# Reading the interface of a minibinder, substitution by substitution

The target is the archaeal acetate--CoA ligase [ADP-forming] II subunit alpha, or possibly one domain of it.

Target sequence: MNVAVIGASADRKKYGNKAVRAWIAAGHSVYPVNPKENEIEGIRCYKSISEIPVNVDVATLYLPPSAAVLALDQIAEKKVGLVYVNPGVESPELSAKGKTLKLRLINACSILAAGQDPEKL

Starting minibinder: NNNWLSEFANEPVYMDDDDLEYVLALAEAMLKRVRRYEDGKISAEEAKEMIRRYEDNVAYLKRVKADDPEKVESIIEKYKEAIEILRKILAKQ

A model of the two together, with the target as the first chain:
Amino acid sequence: MNVAVIGASADRKKYGNKAVRAWIAAGHSVYPVNPKENEIEGIRCYKSISEIPVNVDVATLYLPPSAAVLALDQIAEKKVGLVYVNPGVESPELSAKGKTLKLRLINACSILAAGQDPEKL
Amino acid sequence: NNNWLSEFANEPVYMDDDDLEYVLALAEAMLKRVRRYEDGKISAEEAKEMIRRYEDNVAYLKRVKADDPEKVESIIEKYKEAIEILRKILAKQ
């Protein structure tokens, strides 16, 4: 699958970096998104999900709740099939907006969903 | 009408400087994309839907409490410019 890691990080201690490594280890094509980075874990990093040149099957959010609410518009425009809302990203506003946009949001750790152990990354 | 904003209209929205930088980058990417639509490659239904979404985002952004209110206004102005472009596209339909 094509997986967008939204709020990816160059800091290997942060979950936004561990998620990039986890989804690669699970055998997926990974597209990090962070407007402040050109490259993460040796992979081209995109300024927005809109710039990813392929269809995105899964998006995983590693943003603060307030910024995540605004990120949903581009996720909906990209027609992403599934969105993981990781711990610390959830908010009632995010869930309500996701329903309005008809997005499939799953409140879960996407690293565990990829079959990886966050403690070993 | 499933307007997610009306449920939370009285709740404050807090953003720090790092949040605002990310949100500004989202708005810049959005506006760059919308400016390309002047070549007439968007349907009337798509343009109407985008206007609704961006108007909702303007209303949301007006609730933001941040250390840099000028940056919040800059982000709002990018959404307003995108709305104006889309409205001009609709007017040519």

All structures and outcomes here come from computational prediction, not measurement, and real binding may differ.

## Round 1: F8Y

F8Y, in the binder's first helix, leaves predicted binding essentially unchanged. Phenylalanine lies against the target's P92 and E93, and tyrosine does the same, so the ring seems to do the work and the hydroxyl adds little. Elsewhere, binder R53 picks up a salt bridge to target E77 without evident benefit. The starting design remains the running best.

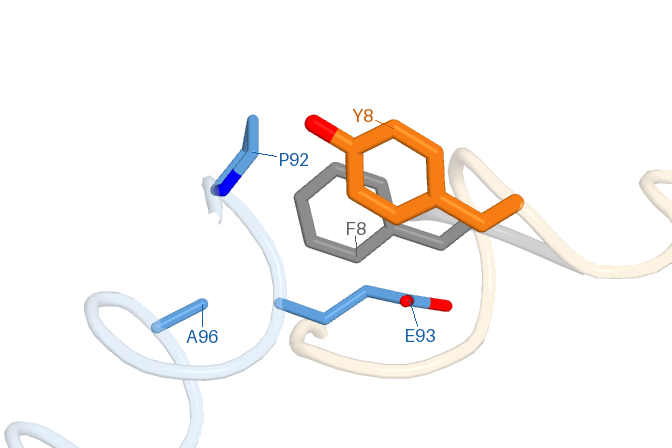
F8Y beside the target's P92, E93 and A96, with the old side chain in gray, the new one in orange and target residues in blue. Dashes in these pictures mark polar contacts in a single prediction; the text counts only contacts that most of the models share.

## Round 2: M15L

With M15L, in the loop leading into helix 2, computed binding goes down. Both side chains rest on the target's S66, so the contacts do not explain the drop. Branched leucine may fit this spot less comfortably than flexible methionine. M15 stays.

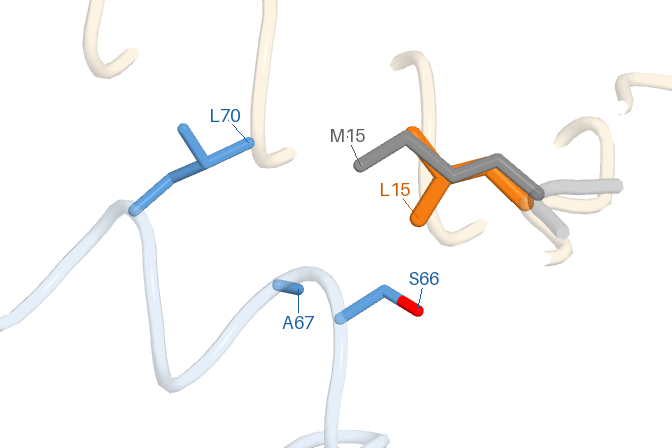
M15L with the target's S66, A67 and L70.

## Round 3: Y60R

Y60R, in helix 3, is predicted to diminish binding sharply. The tyrosine packs against the target's V69, L70 and E93 and hydrogen-bonds to the backbone of S66. Arginine still reaches V69 and forms a salt bridge with E93, but gives up L70 and the hydrogen bond. Binder Y14 also loses its backbone hydrogen bond to target S66. An exposed ion pair is probably poor payment for an aromatic ring covering a hydrophobic patch, and Y60 is retained.

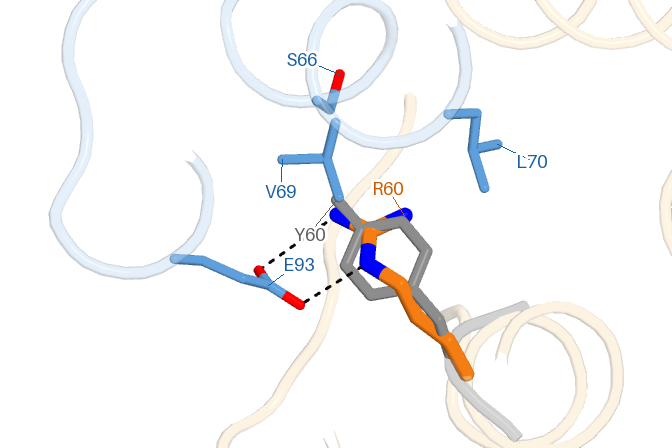
Y60R among the target's S66, V69, L70 and E93.

## Round 4: Y22G

Y22G, in helix 2, comes out far behind in the prediction. The tyrosine sits against the target's P35 and L63, whereas glycine makes no lasting contact, and the bond from binder Y14 to target S66 disappears again. Removing the ring presumably leaves this nonpolar surface uncovered, and glycine may loosen the helix as well. The substitution is dropped.

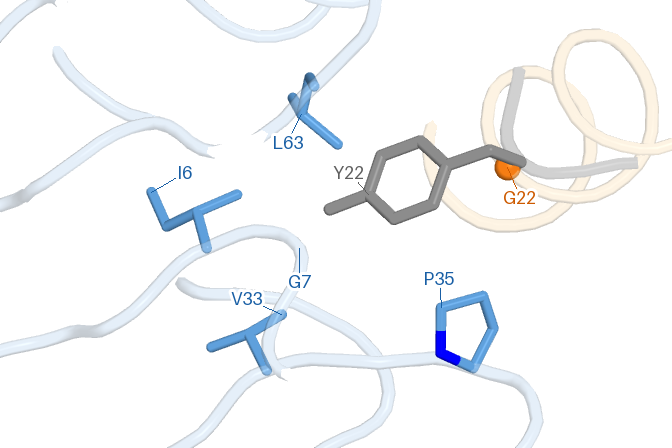
Y22G near the target's G7, V33, P35 and L63.

## Round 5: D19A

D19A, early in helix 2, is predicted to improve binding. The aspartate packs against the target's P64, while alanine only grazes P64, S66 and A67, so added contact is an unlikely explanation. More plausibly, a carboxylate pressed against proline sheds water without finding a charged partner, and alanine avoids that cost while also favoring the helix. The D19A design becomes the running best.

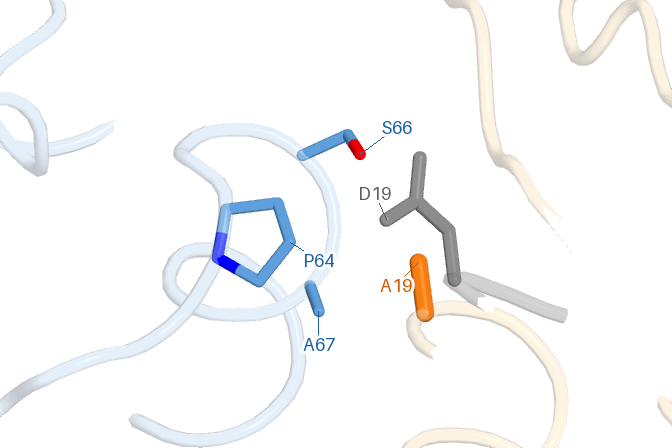
D19A next to the target's P64, S66 and A67.

## Round 6: Y14T

Y14T, in the loop before helix 2, performs about as well as the running best in silico. This position hydrogen-bonds to the target's S66 through its own backbone, which threonine can do just as tyrosine does. Binder Y60 loses its hydrogen bond to the S66 backbone with no net penalty, hinting that its packing matters more. The running best keeps Y14.

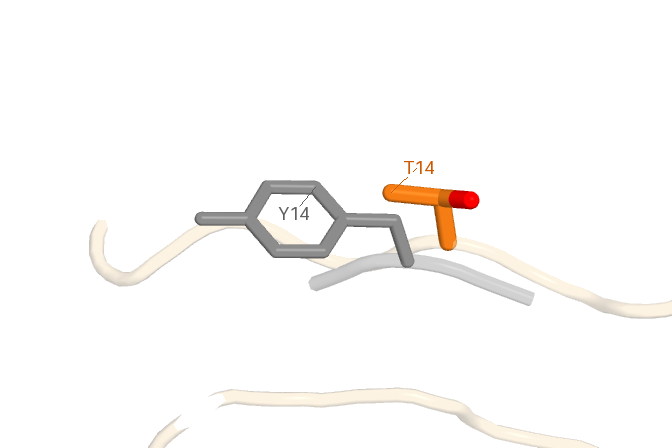
Y14T, with no target residue close enough to be drawn.

## Round 7: A25Y

Computed binding holds steady with A25Y, in helix 2. Alanine already touches the target's P35, and the much larger tyrosine finds no further partner. Meanwhile, the salt bridge between binder D18 and target K36 is lost. There appears to be room for a ring here but little reward for it, and A25 remains.

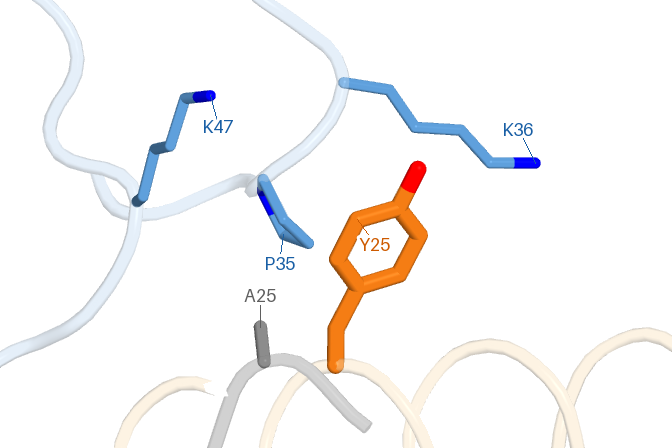
A25Y alongside the target's P35, K36 and K47.

## Round 8: N57W

N57W, in helix 3, underperforms badly in silico. The asparagine nestles against the target's L70 and hydrogen-bonds to D73 and K97. With tryptophan, the binder can no longer be placed reliably on the target, so there are no new contacts to interpret. The likely trouble is that an indole is too bulky for this close, partly polar spot. N57 stays in the running best.

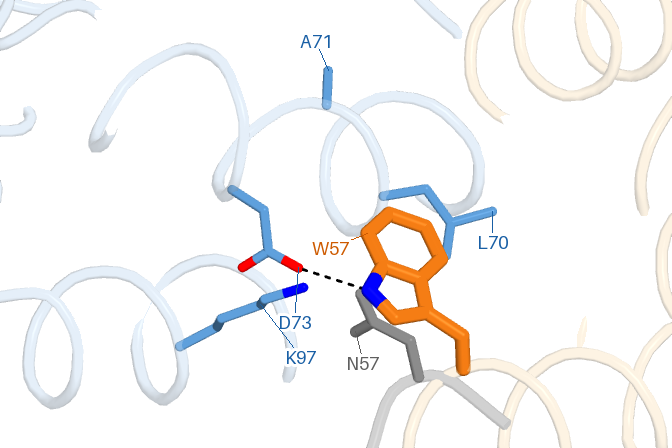
N57W with the target's L70, A71, D73 and K97.

## Round 9: V23I and R63M

Together, V23I in helix 2 and R63M in helix 3 are predicted to impair binding severely. Isoleucine contacts the target's A67 and L70 just as valine does, while methionine forfeits the arginine's salt bridge to target E93 and finds nothing in its place. Binder F8 gains contact with target A96, and binder Y60 loses its hydrogen bond to the target's S66 backbone. Crowding at position 23 or the lost charge could be responsible, but this pair cannot separate them. Neither is carried forward.

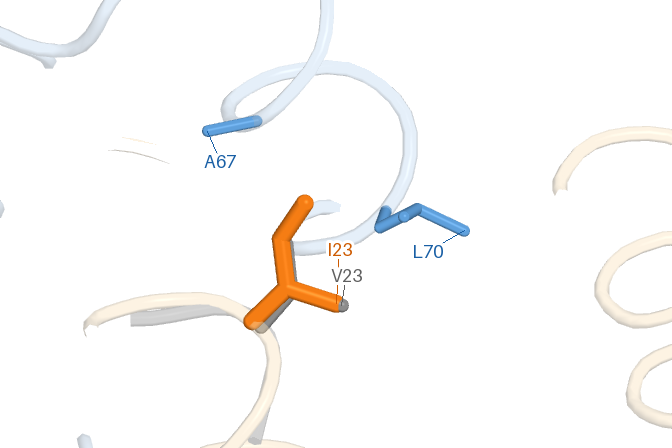
V23I facing the target's A67 and L70.

## Round 10: R52H and R53F

The helix 3 pair R52H and R53F comes out behind in the prediction. Position 52 has no persistent target contact with either residue, and phenylalanine at 53 leans on the target's L101 as arginine does. The losses show up farther along the helix, where binder Y54 no longer hydrogen-bonds to target E77, nor binder Y60 to the target's S66 backbone. Removing positive charge near the target's acidic D73 and E77 may be unfavorable, though neither substitution can be singled out. Both arginines stay.

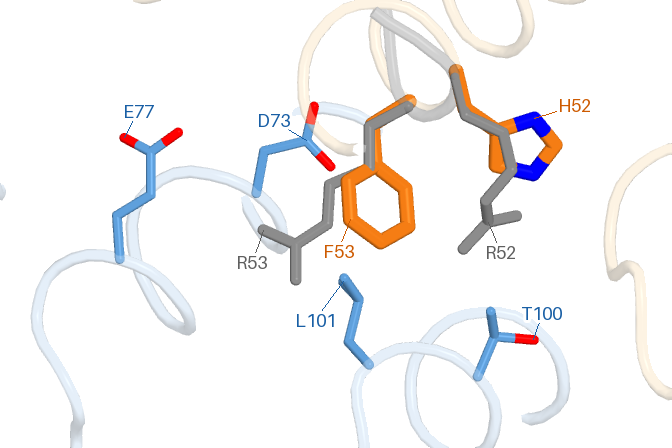
R52H and R53F with the target's D73, E77, T100 and L101.

## Round 11: Y22K and L26H

Computed binding goes down steeply when Y22K and L26H are combined in helix 2. In the running best, Y22 covers the target's P35 and L63, while L26 packs on the target's L70 and A71 and makes a backbone hydrogen bond with Q74. The variant has no trustworthy predicted placement. Putting charged and polar groups against this largely hydrophobic surface is a plausible cause, with the share of each unknown. Both are discarded.

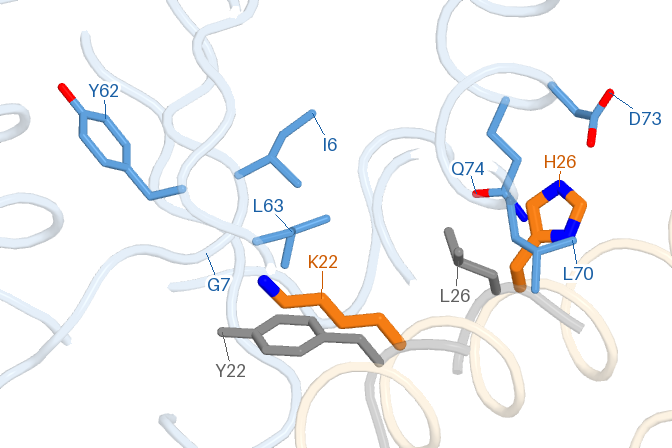
Y22K and L26H, with the variant laid onto the earlier design's pose, near the target's G7, L63, L70 and Q74.

## Round 12: N2K

N2K, in the binder's N-terminal loop, makes no appreciable difference to predicted binding. In the running best the asparagine only brushes the target's T100, and lysine has no stable contact at all. This end of the chain seems to contribute little, and N2 is kept.

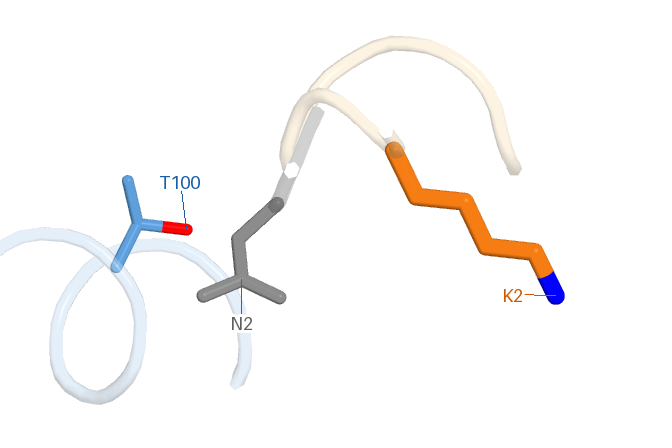
N2K near the target's T100.

## Round 13: D18Q and R63L

D18Q in helix 2 and R63L in helix 3 together come out level with the running best in the prediction. Binder D18 gives up its salt bridge to target K36, binder R63 gives up its bridge to target E93, and neither replacement engages the target. Binder Y60's hydrogen bond to the target's S66 backbone goes too.

These ion pairs look dispensable, perhaps because water competes well for exposed charges. That shifts suspicion in round 9 toward V23I, although methionine and leucine need not behave alike at position 63. The running best is unchanged.

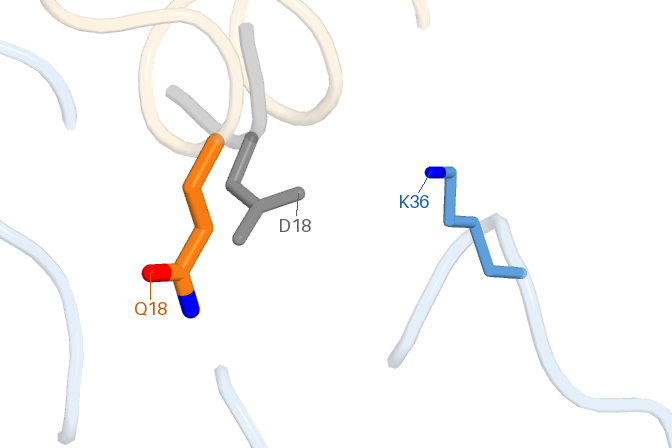
D18Q beside the target's K36.

## Round 14: Y22T and L26Y

Combining Y22T and L26Y in helix 2 is predicted to diminish binding. Threonine scarcely reaches the target's P35 and L63, which the original ring covers. The new tyrosine at 26 keeps target A71 and the backbone hydrogen bond with Q74, but trades L70 for P35. Added contacts from binder F8 to target A96 and binder Y60 to target E93 do not make up the difference. Moving the ring one helical turn apparently fails to reproduce the packing, though either substitution could carry the cost. Neither is kept.

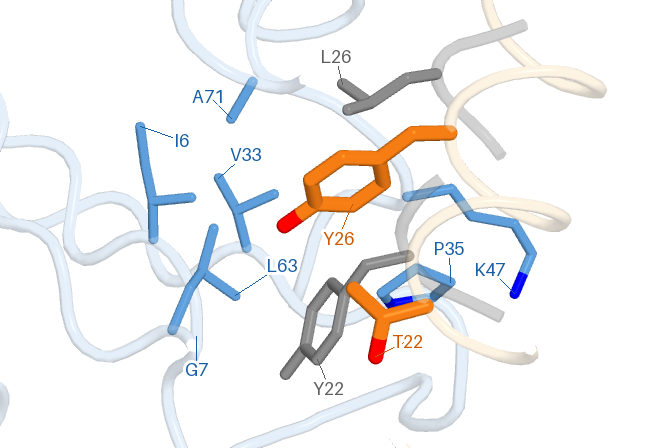
Y22T and L26Y with the target's V33, P35, L63 and A71.

## Round 15: Y22W

Y22W, in helix 2, is predicted to boost binding. Tryptophan keeps the tyrosine's contacts with the target's P35 and L63 and extends to G7, N34 and P64. The broader indole probably fills the space among these target loops more completely.

Elsewhere, binder W4 and Y60 gain packing on target E93, and binder K32 forms a salt bridge with target E51, while the bridge from binder D18 to target K36 is lost. Y22W joins D19A in the running best.

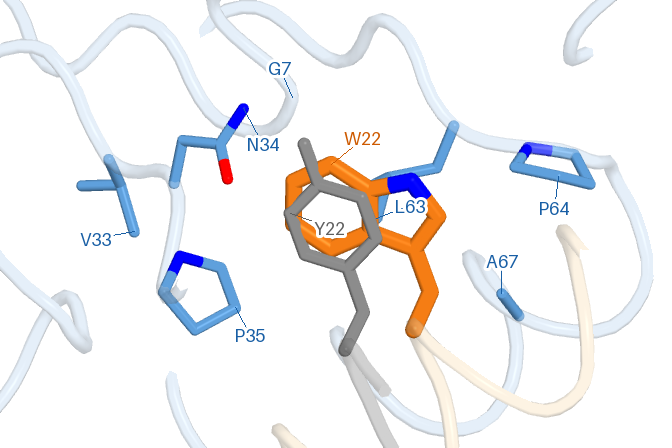
Y22W among the target's G7, N34, P35, L63 and P64.

## Round 16: W22S

W22S, at the same position, underperforms the new running best in silico. In place of the tryptophan's broad contact with the target's G7, N34, P35, L63 and P64, serine just skims L63 and A67. As with glycine and threonine, a small side chain seems unable to cover this surface. W22 stays.

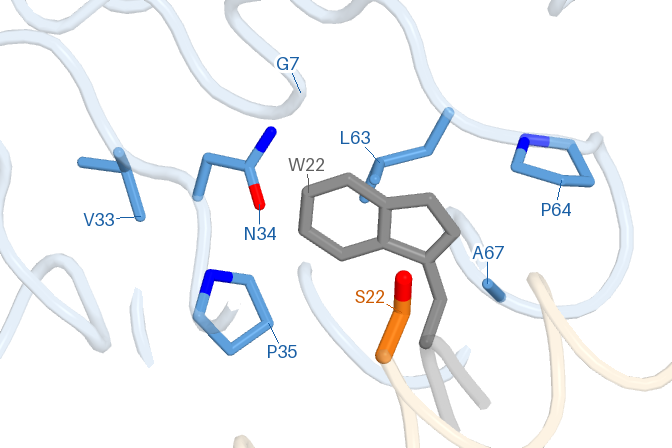
W22S with the target's G7, N34, P35, L63, P64 and A67.

## Round 17: L5I and N57S

L5I in helix 1 and N57S in helix 3 jointly come out ahead in the prediction. The leucine only grazes the target's E93, and isoleucine has no regular contact. Serine keeps the asparagine's hydrogen bond to target D73 but lets go of L70 and K97. Nearby, binder R53 gains packing and a salt bridge with target E77.

A smaller residue at 57 might let helix 3 settle more comfortably, which would fit the result with tryptophan. L5I could also act through the binder's own packing, so the credit belongs to the pair. Both are carried forward.

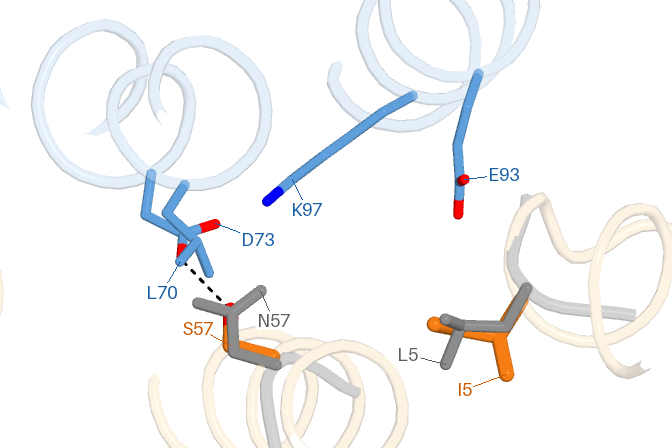
N57S and L5I with the target's L70, D73, E93 and K97.

## The resulting design

The best design overall carries L5I, D19A, Y22W and N57S. It comes out far ahead of the start in the prediction, with a confidently modelled interface.

Final minibinder: NNNWISEFANEPVYMDDDALEWVLALAEAMLKRVRRYEDGKISAEEAKEMIRRYEDSVAYLKRVKADDPEKVESIIEKYKEAIEILRKILAKQ

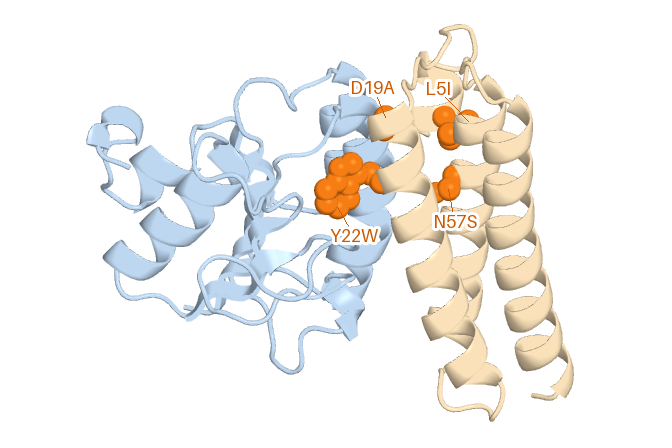
The whole final complex, with the target in pale blue, the binder in pale orange and the side chains that differ from the start as orange spheres.

## What this target wants from a binder

The predictions favor a large aromatic at binder position 22, best of all tryptophan among those tried, against the target loops bearing P35, L63 and P64. They also favor tyrosine over arginine at binder position 60, covering the target's V69 and L70. Binder V23, L26 and L61 complete the hydrophobic packing around target L70, and binder W4 and F8 lie along the target's P92 to T100 stretch, although W4 and L61 are untested.

Around this core, the predictions prefer alanine to aspartate at binder position 19 and methionine to leucine at 15. Position 57 appears to suit a small polar residue that can hydrogen-bond to target D73. Binder R33, R53 and Y54 supply positive charge and hydrogen bonding to target E77. Positions 2, 8, 14 and 25 tolerate the substitutions tried, and the salt bridges from binder D18 and R63 seem optional.

The predictions argue against small or charged residues at 22, bulk at 57, and exchanging aromatic packing for an ion pair. Enlarging V23, replacing L26 or removing the arginines at 52 and 53 also calls for caution, though that evidence comes only from paired substitutions.